# Editing a nanobody against a DUF6678 family protein

The target is a DUF6678 family protein from Flavobacteriaceae.

Target sequence: MTKKSELYQIRKKEIRDSRIKETRNFIRSKSFSSLMNNHKWFQIFELIEEQQSEFELKTVRSFEIRKADSILELEKSSILIDNSGEFIEFLELEQITLKNTSELKSELNNLNVDFYEESDKIKIRGYSK

Starting nanobody, numbered sequentially along the chain: DVQLVESGGGSVQAGGSLRLSCAASGKTSSINFMGWFRQAPGKEREGVAAGIVGHDKTYYADSVKGRFTVSLDNAENTVYLQMNSLKPEDTALYYCAAIVIPPGHVGKPEYQDYWGQGTQVTVSS

Predicted starting complex, target first:
């Protein structure tokens, strides 16, 4: 039991390290520039937890649009969880899409977060392409 | 370390109900997720339901949605699985699992940090 549990934890760490490395390599290969850091992402998720029940996200290595619940973050970590139960590193976030409200825009301006408006939606990008 | 102990398994007729419990002990303050998996004879272990410690968010396999309910008692470090409208296809060894260290996926066996010993659920037709 204990030895088996240790093996699972080692494999889990290896999977995470590999995923982070692949993501960084992908970003480098595309010459993407980061627009965000973990602290600013954390501030945004704290802000939308009060205002938005659900949002959409896209990761840099996938075309899939995912839904996530704004309540979910792990304290002092750089991870959120989408509605399928998958952990997503903040460094993987290409874009999130939120409901457009004047309150949200005011708070994003206070945080110096750049955003794009599309009708009833606001988009926040983690990278410039 | 964390220890997980399941209870509440047993035999029931189709359409019946069972309630599973899983108590966590040890360094439980580090647990982020607790959930349930099952393994039927000849099949791979699959995710059933999971909850996030400290939040109201839950996750379910499609095959159990609407019939099973997972809940967490954070004060007792215990996760429950209420199983209603049981079918013979639900017959399996049910395992409690927990995630301490990200990354992961709450429904995939390879991402769980700790496992219980399992409790048998048998549903007869």
């Amino acid at each position: 039991m204990t030895k088996k549990s240790e093996l699972y934890q080692i494999r889990k760490k290896e999977i995470r390290d590999s995923r982070i490395k692949e993501t960084r390599n992908f970003i480098r290969s595309k010459s993407f520039s980061s627009l965000m850091n973990n602290h600013k992402w954390f501030q945004i998720f704290e802000l939308i937890e009060e205002q938005q029940s659900e949002f959409e996200l896209k990761t840099v290595r996938s075309f899939e649009i995912r839904k996530a619940d704004s309540i979910l973050e792990l304290e002092k970590s750089s991870i959120l969880i989408d509605n399928s139960g998958e952990f997503i590193e903040f460094l993987e976030l290409e874009q999130i899409t939120l409901k457009n409200t004047s309150e949200l825009k005011s708070e994003l301006n206070n945080l110096n977060v750049d955003f794009y408006e599309e009708s009833d939606k606001i988009k926040i990008r983690g990278y410039s392409k | 370390d964390v220890q997980l102990v399941e209870s509440g398994g047993g035999s029931v007729q189709a359409g019946g109900s069972l309630r599973l419990s899983c108590a966590a002990s040890g360094k439980t303050s580090s647990i982020n997720f607790m959930g349930w998996f099952r393994q039927a004879p000849g099949k791979e272990r699959e995710g059933v339901a999971a909850g996030i410690v400290g939040h109201d968010k839950t996750y379910y396999a499609d095959s159990v949605k609407g019939r099973f309910t997972v809940s967490l008692d954070n004060a007792e470090n215990t996760v429950y699985l209420q199983m209603n409208s049981l079918k013979p296809e639900d017959t399996a060894l049910y395992y409690c699992a927990a995630i301490v260290i990200p990354p992961g996926h709450v429904g995939k066996p390879e991402y769980q940090d700790y496992w219980g010993q399992g409790t048998q659920v048998t549903v007869s037709s």

All structures and changes in binding described here come from computation, not experiment.

## Trial 1: F33V

F33V is predicted to weaken binding relative to the starting design, which remains the incumbent. Phe33, in the nanobody's CDR1, rests against a hydrophobic patch formed by target Leu74, Ile81 and Phe87. Valine is also hydrophobic, but is probably too short to fill the ring's place. The variant has no reliable bound structure, so its own contacts are unknown.

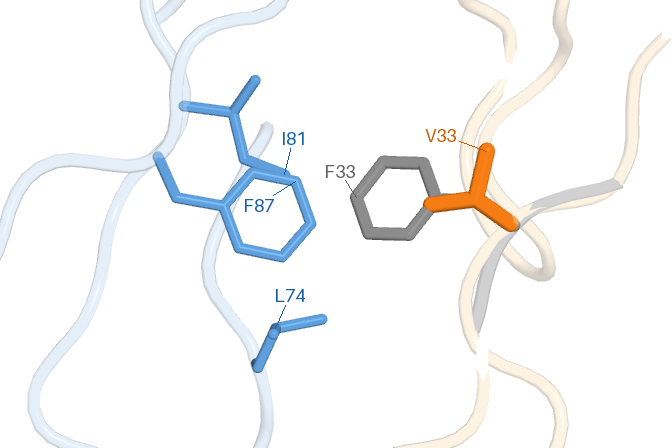
F33V overlaid on the incumbent's pose near target Leu74, Ile81 and Phe87, with the old side chain gray, the new one orange and target residues blue. The close-ups each come from a single predicted structure, whose polar contacts are dashed; the text follows the consensus of the predictions, so the two can differ.

## Trial 2: Y111F

With Y111F, the design ranks worse. Tyr111 in CDR3 lies against target Ile15 and hydrogen bonds through its backbone to target Lys12, both helical residues. Phenylalanine lacks only the hydroxyl and could in principle keep both interactions. The old contacts therefore do not explain the result, and the variant's placement is too uncertain to help.

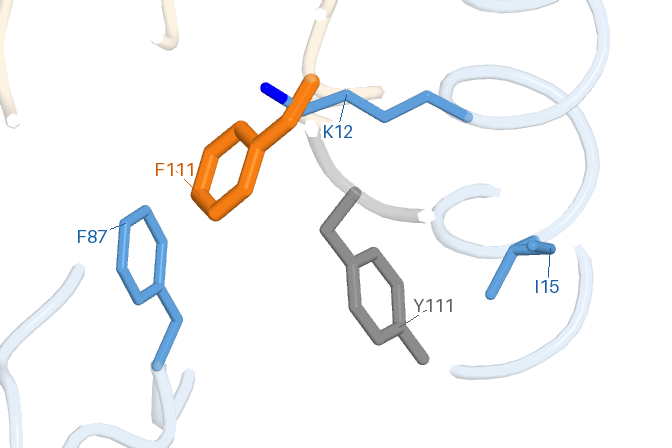
Y111F overlaid on the incumbent's pose, with target Lys12, Ile15 and Phe87.

## Trial 3: V100A+D113N

V100A+D113N is predicted to impair binding. In CDR3, Val100 only grazes target Lys12. Asp113 does much more: it forms a salt bridge with that lysine, touches target Gln9 and makes a backbone hydrogen bond to target Ser5. Asparagine has a similar shape but no charge, so loss of the salt bridge is a plausible cause. With paired edits and no dependable pose, that remains an inference.

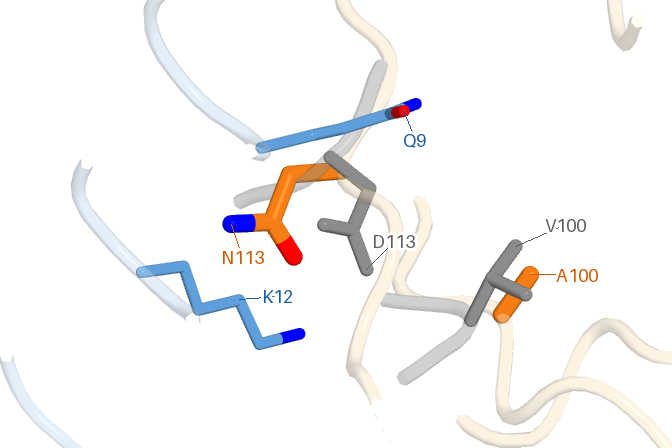
V100A+D113N superimposed on the incumbent, beside target Gln9 and Lys12.

## Trial 4: F33L+Y59K

Predicted affinity is lower for F33L+Y59K. Both edits remove an aromatic ring from the binder: Phe33 from the hydrophobic patch, and Tyr59 of CDR2 from its place along target Ile81, Asn83, Ser84 and Gly85. Leucine and a flexible, charged lysine may cover these surfaces less well than flat rings do. The new contacts cannot be established, and either edit could be responsible.

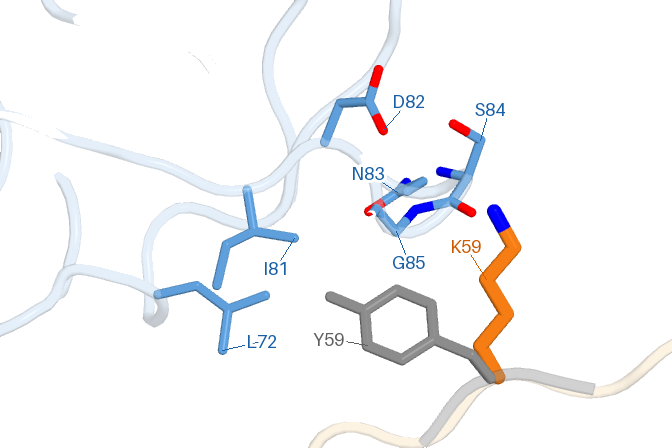
Y59K overlaid on the incumbent's pose, with target Leu72 and Ile81 through Gly85.

## Trial 5: I52F+P102D

The pair I52F+P102D is predicted to be damaging. Ile52 in CDR2 touches target Leu72, while Pro102 in CDR3 sits against the target's strand residues Ile79 and Phe87. Aspartate would bring a charge to this nonpolar surface and loosen the loop, and phenylalanine might crowd the space that isoleucine occupies. There is no trustworthy model of the complex to distinguish these possibilities.

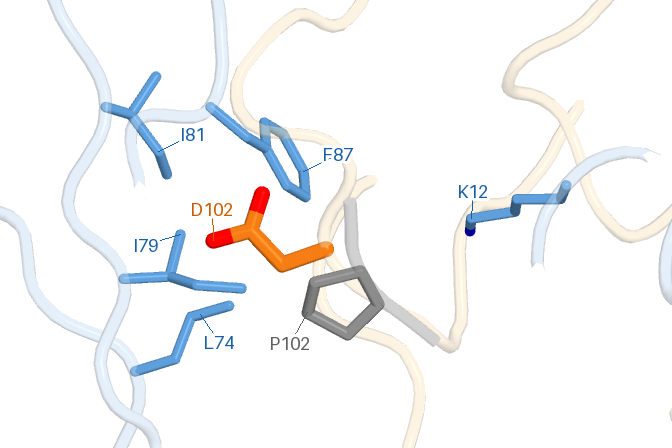
P102D superimposed on the incumbent, among target Lys12, Leu74, Ile79, Ile81 and Phe87.

## Trial 6: F33Y+K57H

F33Y+K57H ranks worse than the incumbent. Lys57 in CDR2 reaches target Asp69 and hydrogen bonds to target Asn83. Histidine, shorter and mostly neutral, seems a poorer partner for that acidic site. Meanwhile, tyrosine at binder position 33 adds a hydroxyl beside the hydrophobic patch. Either could carry a cost, though the variant's binding geometry is unresolved.

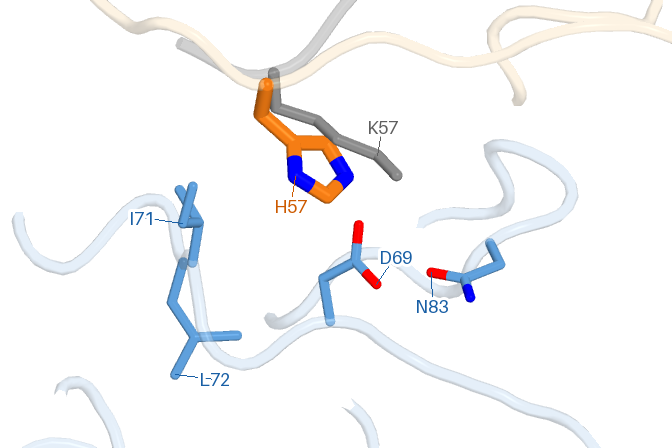
K57H with target Asp69, Ile71, Leu72 and Asn83.

## Trial 7: Y59Q+V106F

Together, Y59Q+V106F are predicted to weaken binding. Glutamine gives up the broad ring that binder Tyr59 lays against the target. Val106 in CDR3 nestles against target Gly85, and their backbones share a hydrogen bond. A bulky phenylalanine could disturb such a close approach, but no convincing pose emerges to show which edit matters.

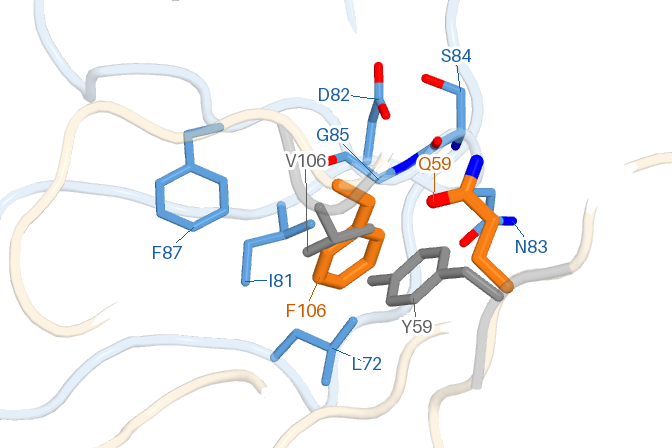
Y59Q+V106F overlaid on the incumbent's pose, with target Leu72, Ile81 through Gly85, and Phe87.

## Trial 8: I99D+D113Y

For I99D+D113Y, predicted affinity is lower. Ile99 in CDR3 leans on target Phe87, where aspartate would be costly to shield from water. Tyrosine at binder position 113 cannot form the salt bridge to target Lys12. The pair thus appears to move a negative charge from a suitable site to an unsuitable one, although the new side chains cannot be placed reliably.

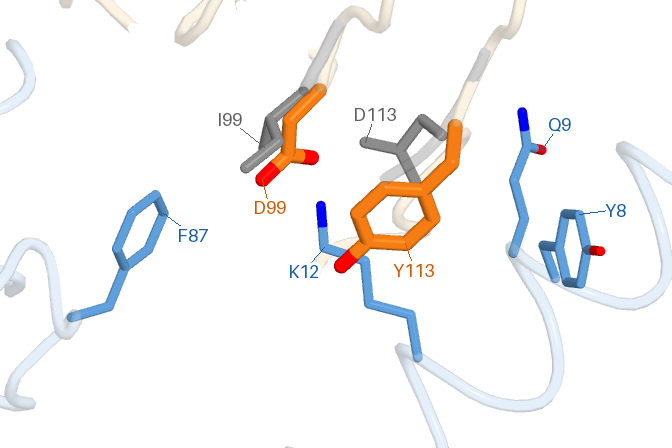
I99D+D113Y superimposed on the incumbent, near target Tyr8, Gln9, Lys12 and Phe87.

## Trial 9: H55M+H105L

H55M+H105L is predicted to impair binding. His55 in CDR2 touches target Leu72. His105 in CDR3 lies over target Gly85 and Glu86 and hydrogen bonds to the backbone of target Ser84. A leucine side chain cannot make that bond, which may account for the result. The bound arrangement is uncertain, however, and methionine could also contribute.

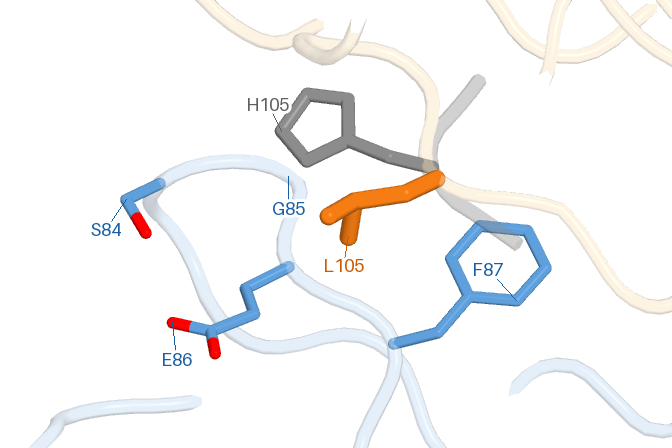
H105L with target Ser84, Gly85, Glu86 and Phe87.

## Trial 10: I101P+Y111L

The I101P+Y111L variant ranks worse, leaving the starting design as the incumbent. Binder Ile101 and Tyr111 both use their backbones to hydrogen bond to target Lys12. Proline restricts backbone geometry and might turn CDR3 away from that lysine, while leucine offers target Ile15 less surface than a ring. Without a credible pose, both explanations are tentative.

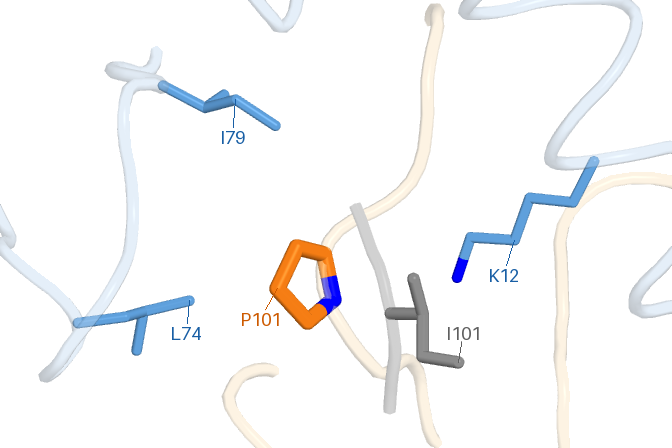
I101P with target Lys12, Leu74 and Ile79.

## Trial 11: I101Y+P103S

I101Y+P103S is predicted to strengthen binding greatly, and both edits pass into the new incumbent. These CDR3 positions keep their partners: Tyr101 retains the backbone hydrogen bond to target Lys12, and Ser103 lies against target Arg16 as proline did.

The contacts shift elsewhere. Binder His55 now meets target Glu73, and binder Val106 meets target Phe87. In exchange, binder Ile52 leaves target Leu72, and binder Pro102 leaves target Ile79. Replacing one of two consecutive prolines may let CDR3 settle more comfortably, and a small polar residue is a reasonable neighbor for arginine. This trial alone cannot assign the gain to either edit.

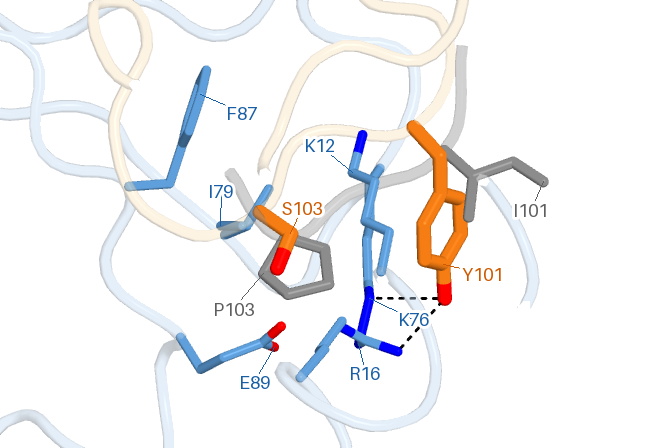
I101Y+P103S with target Lys12, Arg16, Lys76, Ile79, Phe87 and Glu89.

## Trial 12: Y59K+V106P

Y59K+V106P ranks far worse than the new incumbent and is dropped. Lysine again removes the ring of binder Tyr59. Binder Val106 now touches target Phe87 as well as Gly85, and proline, having no amide hydrogen, could break its backbone pairing with that glycine. Two neighboring anchors may be lost at once, though the variant cannot be positioned with confidence.

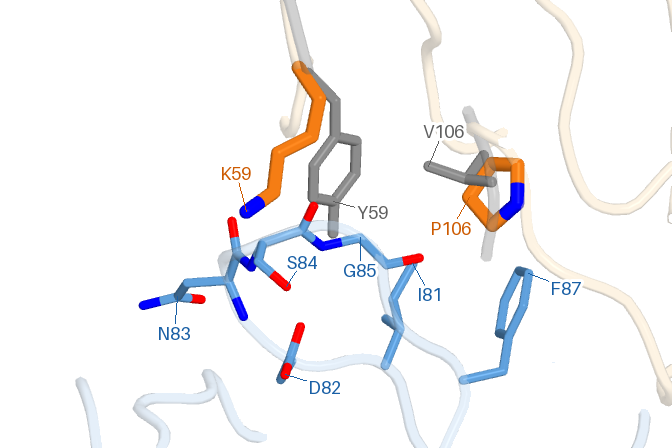
Y59K+V106P overlaid on the incumbent's pose, with target Ile81 through Gly85, and Phe87.

## Trial 13: N32K

Predicted affinity is much higher with N32K, which joins I101Y+P103S in the incumbent. Asn32 in CDR1 touches target Leu74 in the starting design, but by this stage only brushes target Glu73 and Glu75. Lys32 makes no persistent contact with the target, so direct contacts do not explain the gain, even though it belongs to this edit alone. Longer-range attraction between the lysine and those glutamates is one possibility.

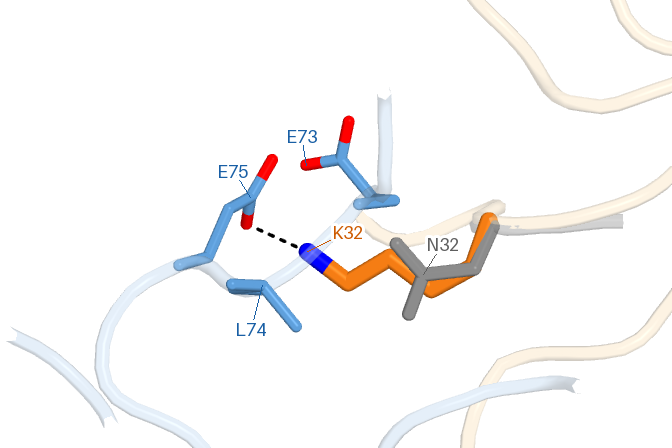
N32K with target Glu73, Leu74 and Glu75.

## Trial 14: Y101I+Y111F

Y101I+Y111F is predicted to improve binding, and the variant becomes the incumbent. Binder position 101 returns to isoleucine and keeps its backbone hydrogen bond to target Lys12. Binder Phe111, like the tyrosine before it, bonds to that lysine through its backbone and rests against target Lys12 and Ile15. Nearby, binder Asp113 gains a backbone hydrogen bond to target Gln9, which may contribute.

Y111F alone ranks worse in trial 2, so either its effect depends on the surrounding sequence or the reversion outweighs it. The result also suggests that Tyr101 is dispensable, pointing to P103S as the useful part of trial 11 without proving it.

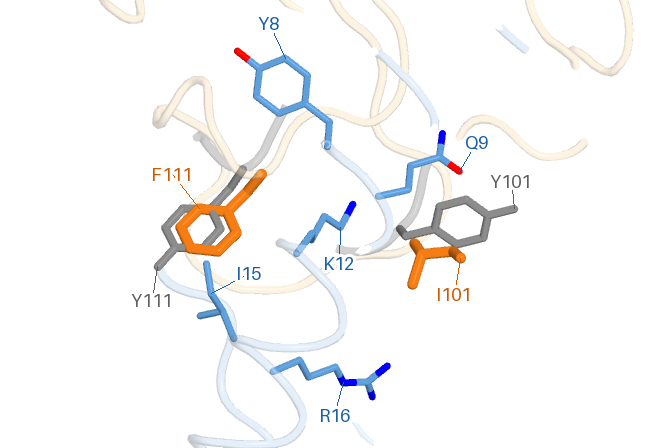
Y101I+Y111F with target Tyr8, Gln9, Lys12, Ile15 and Arg16.

## Trial 15: F33Y+H105L

F33Y+H105L is predicted to be severely damaging, so the incumbent stands. Binder Tyr33 keeps phenylalanine's contacts with target Ile81 and Phe87. Binder Leu105 still covers target Gly85 and Glu86, but histidine's hydrogen bond to the backbone of target Ser84 is gone. Binder Val106 also loses touch with target Ile81.

Other contacts appear: binder Lys57 and Ser103 settle against target Asn83 and Lys12, respectively, and binder Asp113 makes a backbone hydrogen bond to target Ser5. These apparently do not compensate. The missing histidine bond and a hydroxyl near nonpolar residues are both plausible causes, consistent with trials 6 and 9, but neither edit is tested alone.

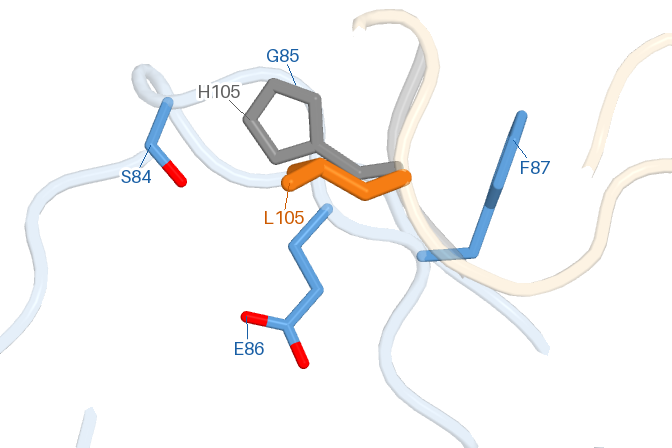
H105L beside target Ser84, Gly85, Glu86 and Phe87.

## The resulting design and what the target favors

The best design overall comes from trial 14 and carries N32K+P103S+Y111F. It ranks far better than the starting design, and its interface is predicted with confidence.

Final sequence: DVQLVESGGGSVQAGGSLRLSCAASGKTSSIKFMGWFRQAPGKEREGVAAGIVGHDKTYYADSVKGRFTVSLDNAENTVYLQMNSLKPEDTALYYCAAIVIPSGHVGKPEFQDYWGQGTQVTVSS

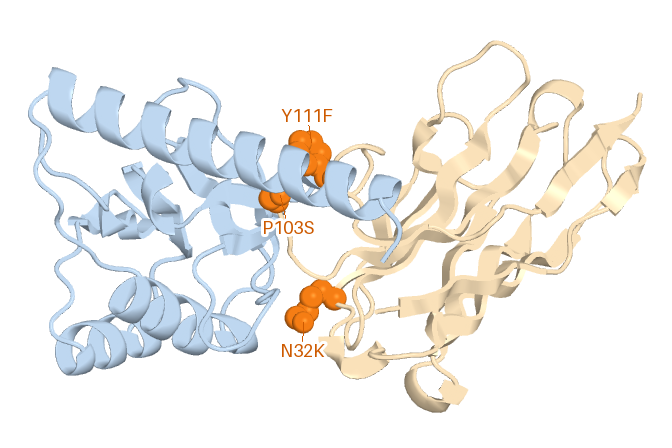
The whole final complex, with the target pale blue, the binder pale orange and the side chains of N32K+P103S+Y111F as orange spheres.

The predictions favor nonpolar cover for the target's strand residues Ile81 and Phe87, supplied by binder Phe33, Ile99, Pro102 and Val106. Alongside, they favor an aromatic Tyr59 and a polar His105 on the binder, which in the final model hydrogen bond to the target backbone at Asp82 and Ser84, respectively. Binder Gly104 and Val106 pair backbone to backbone with target Phe87 and Gly85.

On the helical surface, target Lys12 is the hub. It takes a salt bridge from the binder's acidic Asp113 and backbone hydrogen bonds from Ile101 and Phe111, whose ring also covers target Ile15. Elsewhere on the binder, the predictions favor lysine at 57 for a salt bridge to target Asp69, lysine at 32 despite its lack of a steady partner, and probably serine at 103 beside target Arg16.

They disfavor shrinking the binder's ring at 33. On the less certain evidence of paired edits, they also argue against a hydroxyl at 33, losing the ring at 59, acids at 99 or 102, proline at 101 or 106, extra bulk at 106, leucine at 105, and removing the charge at 57 or 113.